The target is a DUF424 domain-containing protein from Archaea.

Target sequence: MPAPSPKWRRMDHKGFSVRTAAFQGRVLVNICDEELVGKVVEEGKLKVHLSKEFYSGEVVEKGEALRLIRTCSVVNLAGERSVSLAVENEIGTPEAIREIEDVPFLMIYKFSG

Starting nanobody, numbered sequentially along the chain: QVQLVESGGGLVQAGGSLRLSCAASGRFSIIFLMGWFRQAPGKEREFVAVVGWDGGSTDYAHSVKGRFTISRDNAKNTVYLQMNSLKPEDTAVYYCAVIPLGYSGGLTPYWGQGTQVTVSS

In silico complex, binder last:
């Protein structure tokens, strides 16, 4: 029998989709609530695709997501769970949160160290 | 897919100011990240400043903080670097870089051709 599909995965243990890349000797990470991948949100003429090419990657649990938030030089967070994870751990500035169609986004830059 | 046009470089005396501009065009929905990097002769390219698509999330190299200001105009897809209190050590080729968020997204940066900034003592 093949392994069962992920449909029995408990929803209260939903993970985070993470995608990393190297940029000028630093690590960038996009972290998105896994349930939001593929979603499009709009504000005026701005259309944000939470596209698989930009946000889809390994799905990780809260602990690994938090480790990446702490260590990566560019952290791009999309979704209520991802943004809350950073803010609740005093990483990033809540005033920098931008919401588009009730999806919060937070960018954290640590190029200077 | 994305083209960058830099301008604003030149020769300036120490203590002077310059404003660099970099306009992005091509296929994208927004520019996720815009930034400036520089390379002096015989040195590796180094980070100068970055700004996110919100226009307010910024970071600066320690050596330029307080003297340089990055900003962006999302209607024009243009990033600016206001450079004040210039020093001879700021002499370099300045490159803009962008990471677009397009229909086929990704974390692929695009680079401008560079603009020379020369600060004489």
């Amino acid at each position: 029998m093949p392994a069962p599909s992920p449909k029995w995965r408990r929803m209260d243990h939903k993970g985070f989709s993470v995608r990393t890349a190297a940029f000028q000797g630093r690590v960038l990470v996009n972290i998105c609530d896994e349930e939001l991948v593929g979603k499009v949100v709009e504000e005026g003429k701005l259309k944000v695709h939470l596209s698989k090419e930009f946000y889809s990657g390994e799905v990780v649990e809260k602990g690994e997501a938090l480790r990446l938030i702490r260590t990566c030089s560019v952290v791009n967070l999309a979704g209520e769970r991802s943004v809350s994870l950073a803010v609740e751990n005093e990483i990033g500035t809540p005033e920098a949160i931008r919401e588009i169609e009730d999806v919060p986004f937070l960018m954290i830059y640590k190029f200077s160290g | 897919q994305v083209q960058l046009v830099e301008s604003g470089g030149g020769l300036v005396q120490a203590g002077g100011s310059l404003r660099l501009s970099c306009a992005a065009s091509g296929r994208f929905s927004i520019i996720f990240l815009m930034g400036w990097f520089r390379q002096a002769p015989g040195k590796e390219r180094e980070f100068v400043a970055v700004v996110g698509w919100d226009g307010g999330s910024t970071d600066y190299a320690h050596s330029v903080k307080g003297r340089f200001t990055i900003s962006r105009d999302n209607a024009k897809n243009t990033v600016y670097l206001q450079m004040n209190s210039l020093k001879p050590e700021d002499t370099a080729v300045y490159y803009c870089a962008v990471i677009p968020l397009g229909y086929s997204g990704g974390l692929t940066p695009y680079w401008g051709q560079g603009t020379q900034v020369t600060v004489s003592s």

Every structure and every effect on binding described here comes from computation, not experiment.

## Round 1: G52Y and Y103N

The binder's Gly52, in CDR2, hydrogen-bonds through its backbone to target Tyr109, while Tyr103, in CDR3, grazes target His49 and Glu53. The predicted consequence of G52Y with Y103N is a large loss of binding.

The variant has no reliable pose. A ring may not fit where glycine sits, but either mutation could be responsible.

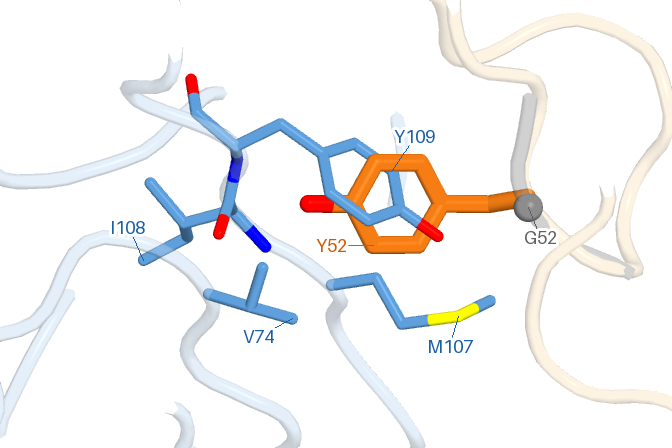
G52Y overlaid on the earlier pose, with the old residue gray, the new one orange, and target Val74, Met107 and Tyr109 blue. In every panel, a dashed line is a polar contact in that particular model; the description keeps to bonds found in a majority of the models.

## Round 2: L33I and A97V

Leu33, in CDR1, rests against target Val74 and Tyr109, and Ala97, in CDR3, just reaches target Phe23. The model suggests that L33I with A97V leaves affinity about where it was, so neither is kept.

Ile33 adds target Met107 and Val97 packs against Phe23, showing that extra contact need not bring a benefit.

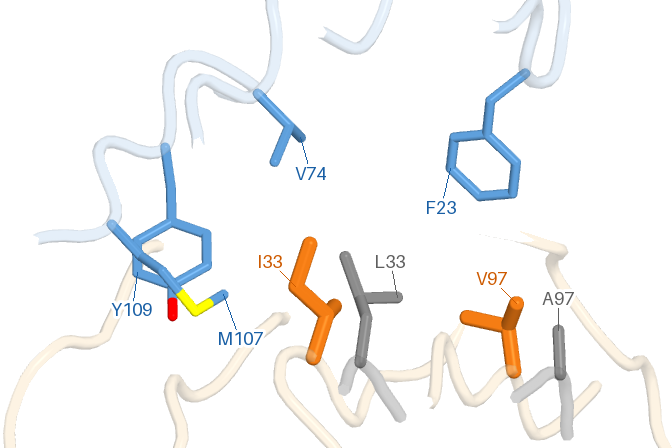
L33I and A97V beside target Phe23, Val74, Met107 and Tyr109.

## Round 3: S57R

Ser57, in CDR2, lies against target Tyr109. Compared with the starting design, S57R ranks higher for predicted binding and is carried forward.

Arg57 keeps that packing and adds a backbone hydrogen bond to Tyr109. This may outweigh binder Trp53 losing touch with target Ile100 and Phe105.

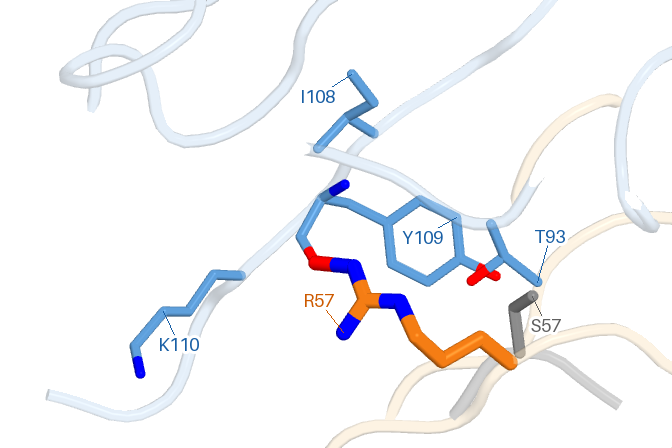
S57R near target Tyr109 and Lys110, with the old binder overlaid on the new pose.

## Round 4: V50Q and Y103P

Val50, in CDR2, sits against target Tyr109 and Phe111, and binder Tyr103 now leans on target His49. With V50Q and Y103P, the nanobody is expected to bind far worse.

No dependable pose emerges. Glutamine may be too polar for the aromatic patch, or proline may distort CDR3.

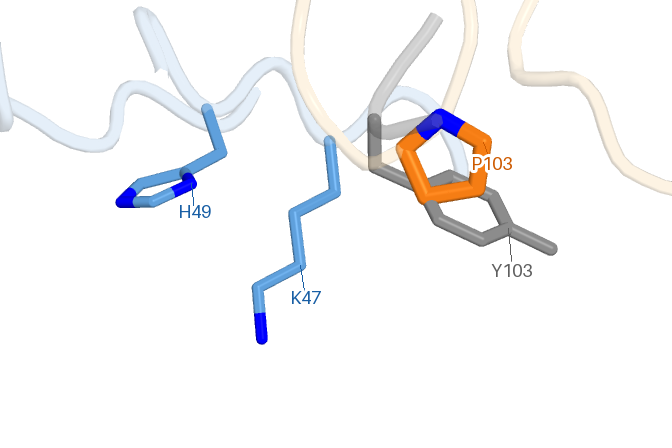
Y103P beside target Lys47 and His49.

## Round 5: S29M and F32N

In CDR1, Ser29 hydrogen-bonds to the backbone of target Lys47, and Phe32 contacts target Met107. For S29M with F32N, computed affinity improves, and both are kept.

Met29 trades the hydrogen bond for packing against target Val48, Asn32 only brushes Met107, and binder Leu101 gains target Phe105. The new hydrophobic contacts may explain the gain, though neither mutation can be credited alone.

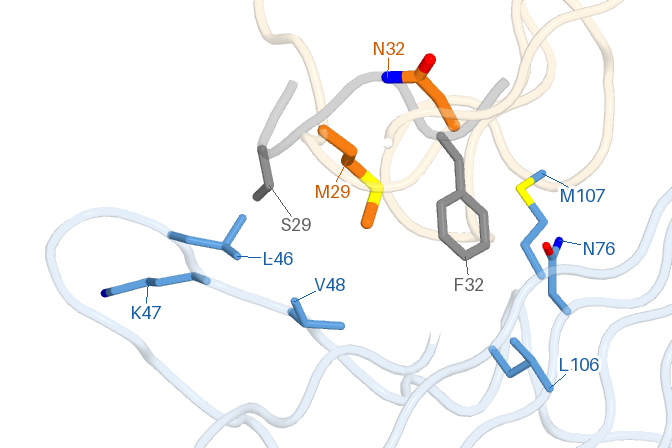
S29M and F32N with target Lys47, Val48 and Met107.

## Round 6: L33I and G102D

Binder Leu33 now touches target Met107, Tyr109 and Phe111, while Gly102, in CDR3, skims target Asn30, Phe54, Tyr55 and Asn76. L33I with G102D brings a predicted loss of binding.

Ile33 contacts target Val74 and Tyr109, Asp102 only grazes Phe54, and other contacts rearrange. Since L33I appeared tolerable in round 2, suspicion falls on replacing glycine with a charged side chain.

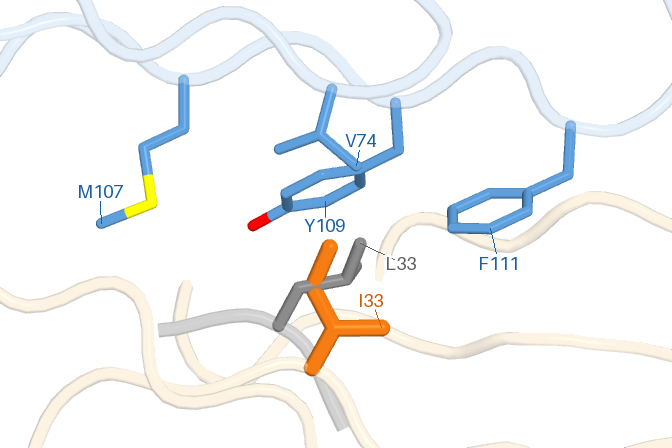
L33I among target Val74, Met107, Tyr109 and Phe111.

## Round 7: Y103K

Binder Tyr103 makes only light contact with target His49 and Phe54. The model suggests that Y103K leaves affinity lower than before.

Lys103 retains just a glancing contact with Phe54. So small a change explains little, although a charge may be unwelcome beside this nonpolar ring.

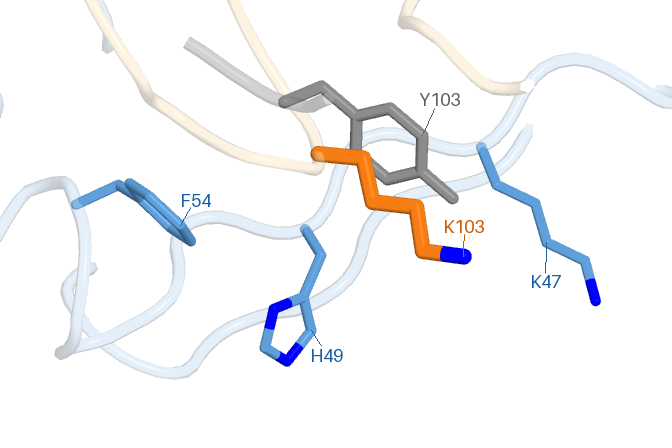
Y103K near target Lys47, His49 and Phe54.

## Round 8: R27S and V50T

Arg27, in CDR1, has no lasting contact with the target, whereas binder Val50 meets target Tyr109 and Phe111. Against the best design so far, R27S with V50T ranks far lower for predicted binding.

Ser27 likewise finds no partner, and Thr50 keeps only Phe111. Threonine is about valine's size, so its hydroxyl may be the problem, but removing the arginine could also matter.

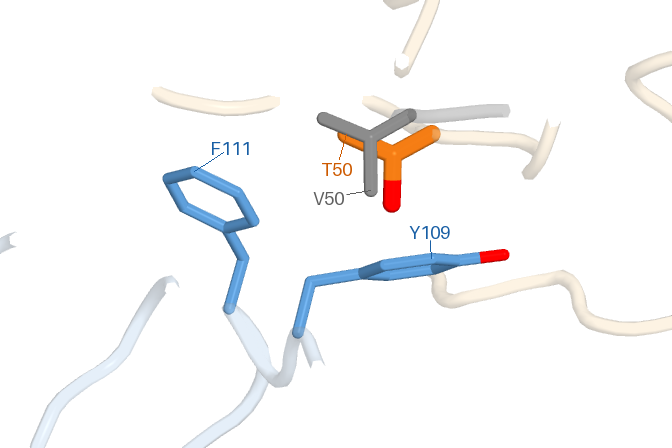
V50T beside target Tyr109 and Phe111.

## Round 9: I30F

Ile30, in CDR1, only just reaches target Arg98. The I30F variant is expected to bind worse.

Phe30 makes no stable contact, and binder Leu101 loses target Phe105. The larger ring perhaps disturbs the loops without finding a surface of its own.

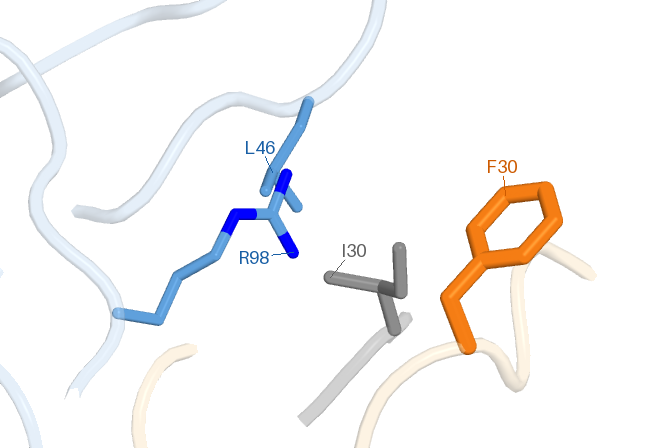
I30F near target Leu46 and Arg98.

## Round 10: R57Y

Binder Arg57 holds target Tyr109 through packing and a backbone hydrogen bond. For R57Y, modelled affinity declines.

Tyr57 still packs there, but both it and binder Gly52 lack the backbone bond to Tyr109. Contacts gained elsewhere apparently fail to compensate. A side chain can thus influence bonds that the backbone makes.

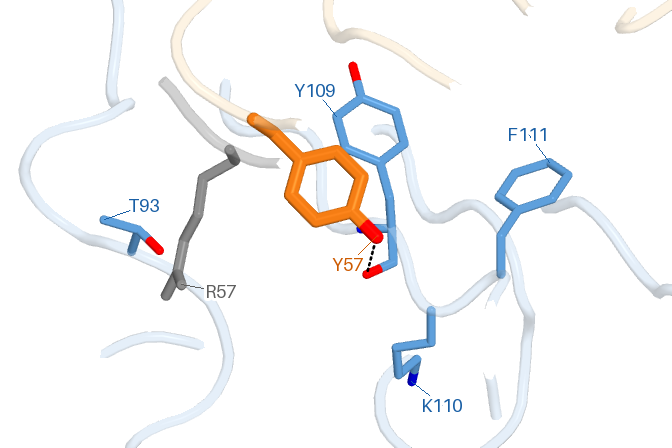
R57Y with target Thr93, Tyr109, Lys110 and Phe111.

## Round 11: L101I and Y103L

In CDR3, Leu101 contacts target Asn76 and Phe105, while Tyr103 brushes target His49 and Phe54. The predicted consequence of L101I with Y103L is a gain in binding, and both are carried forward.

The pose shifts. Ile101 settles against target Ala21, Leu28, Val29, Asn30, Val74 and Asn76. Leu103 meets target Leu46, Val48 and Phe105, and its backbone hydrogen-bonds to target Tyr55. Binder Ile99 and Pro100 also gain contacts, although Leu107 loses some. Together, the mutations seem to seat CDR3 more snugly on the target's largely hydrophobic strands.

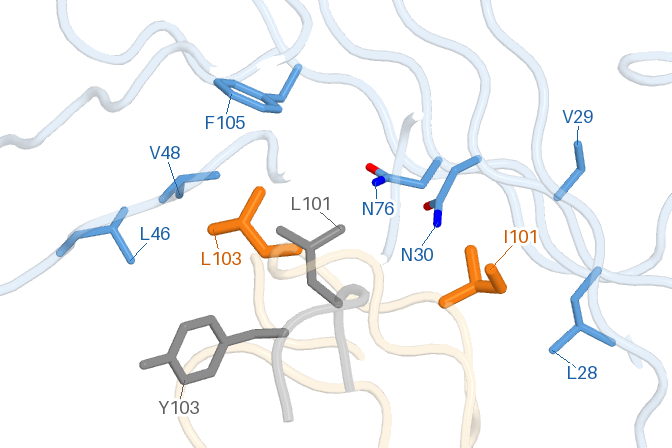
L101I and Y103L among target Leu28, Asn30, Val48, Asn76 and Phe105, with the old binder overlaid on the new pose.

## Round 12: G52K and G105D

Binder Gly52 and Gly105, the latter in CDR3, form backbone hydrogen bonds to target Tyr109 and Asn30, respectively. The model suggests that G52K with G105D leaves affinity far lower.

The variant cannot be placed with confidence. One or both sites probably lack room for a side chain, which would also fit round 1.

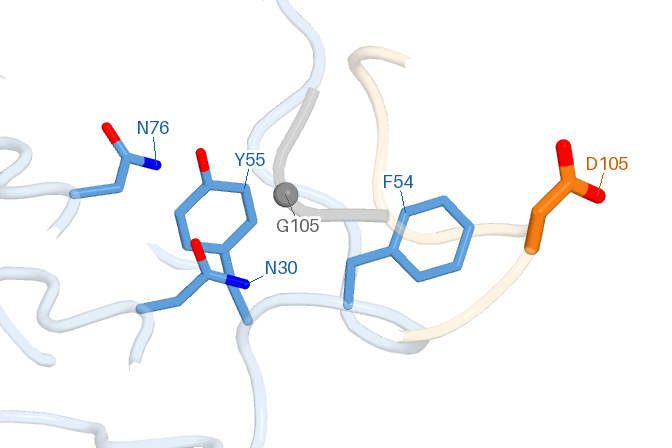
G105D overlaid on the earlier pose, near target Asn30, Phe54, Tyr55 and Asn76.

## Round 13: I101L

Binder Ile101 covers the patch around target Leu28, Asn30 and Val74, and I101L restores the original leucine. Against the best design so far, this variant ranks far lower for predicted binding.

Leu101 packs only against target Met107. The two residues are isomers, so shape is the likely cause: with Leu103 present, isoleucine's branch near the backbone appears to fit much better.

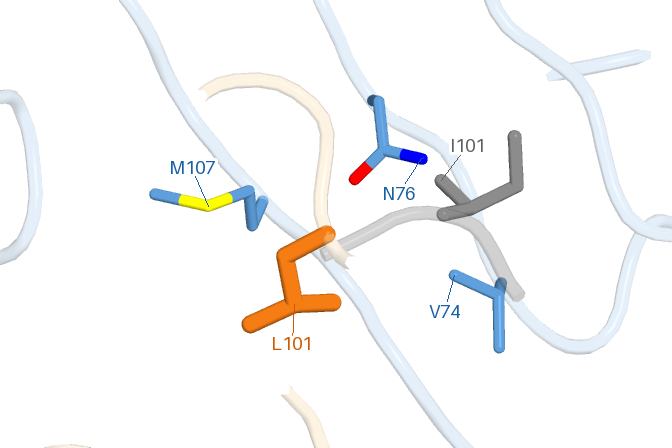
I101L near target Val74, Asn76 and Met107, with the old binder overlaid on the new pose.

## Round 14: D59E

Asp59, in CDR2, hydrogen-bonds to the backbone of target Phe111 and Ser112, and to the Ser112 side chain. The D59E variant is expected to bind about equally well, and Asp59 stays.

Glu59 keeps the bonds to the backbone, loses the other, and touches target Lys110. A carboxylate of either length seems to serve.

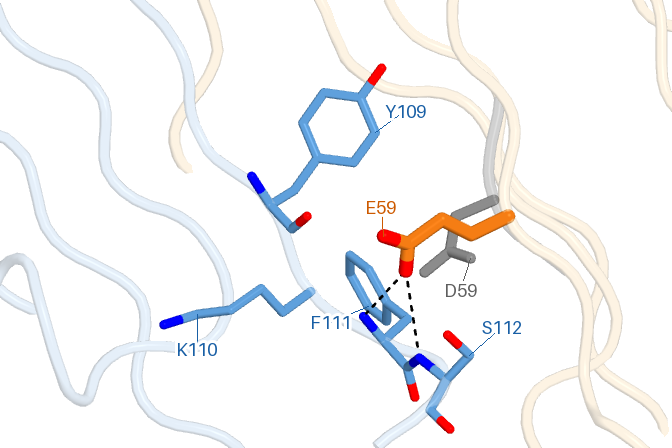
D59E beside target Lys110, Phe111 and Ser112.

## Round 15: G102T

The backbone of binder Gly102 now hydrogen-bonds to target Asn76. For G102T, computed affinity declines.

Thr102 instead bonds to and packs against target Asn30, while binder Pro100 loses target Phe23 and Leu28. A side chain here probably displaces the loop, consistent with round 6.

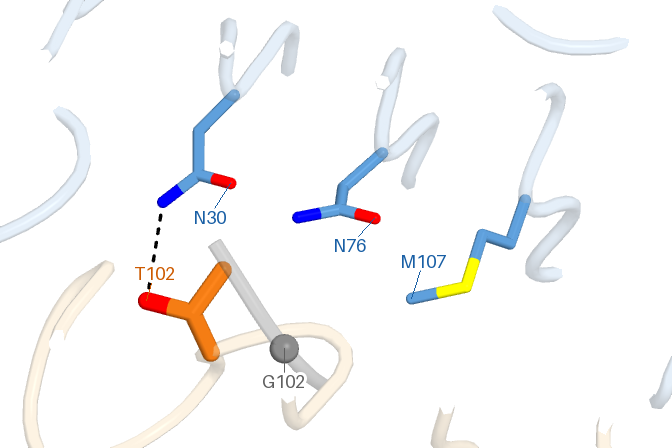
G102T with target Asn30, Asn76 and Met107.

## Round 16: S104D

Ser104, in CDR3, lightly touches target His49, Phe54 and Tyr55. S104D brings a predicted gain in binding and is kept.

Asp104 merely skims the same residues and target Val48, so the contacts do not explain the improvement.

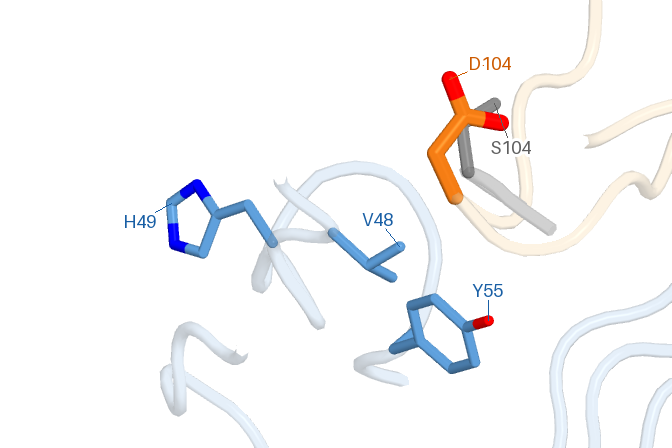
S104D near target Val48, His49 and Tyr55.

## What the predictions favor

The best design overall carries S29M, F32N, S57R, L101I, Y103L and S104D. It is predicted to bind far better than the starting nanobody, with a confidently modelled interface.

Final sequence: QVQLVESGGGLVQAGGSLRLSCAASGRFMIINLMGWFRQAPGKEREFVAVVGWDGGRTDYAHSVKGRFTISRDNAKNTVYLQMNSLKPEDTAVYYCAVIPIGLDGGLTPYWGQGTQVTVSS

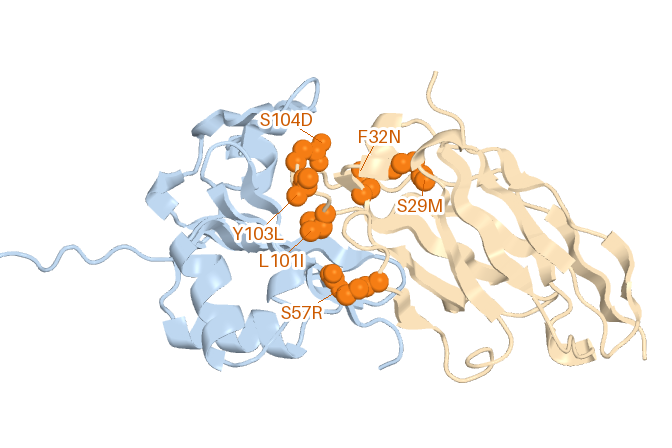
The final complex, with the target pale blue, the binder pale orange and the mutated side chains as orange spheres.

The predictions favor a binder that covers the target's strands with well-shaped hydrophobic side chains, secured by backbone hydrogen bonds. In CDR3, that means isoleucine at 101 against target Leu28 and Val74, paired with leucine at 103 against target Val48 and Phe105. Glycines at 102 and 105 bond to target Asn76 and Asn30, and aspartate is preferred to serine at 104.

Along target Tyr109 to Ser112, the favored CDR2 has valine at 50, glycine at 52, arginine at 57 and either acidic residue at 59. Binder Leu33 adds aliphatic packing, while binder Phe37, Pro109 and Trp111, none of them varied, cover target Phe23.

The changes to avoid are leucine at 101, threonine at 102, lysine at 103, phenylalanine at 30 and tyrosine at 57. Polar residues at 50 and side chains at 52 or 105 also look unfavorable, though that evidence comes only from paired mutations.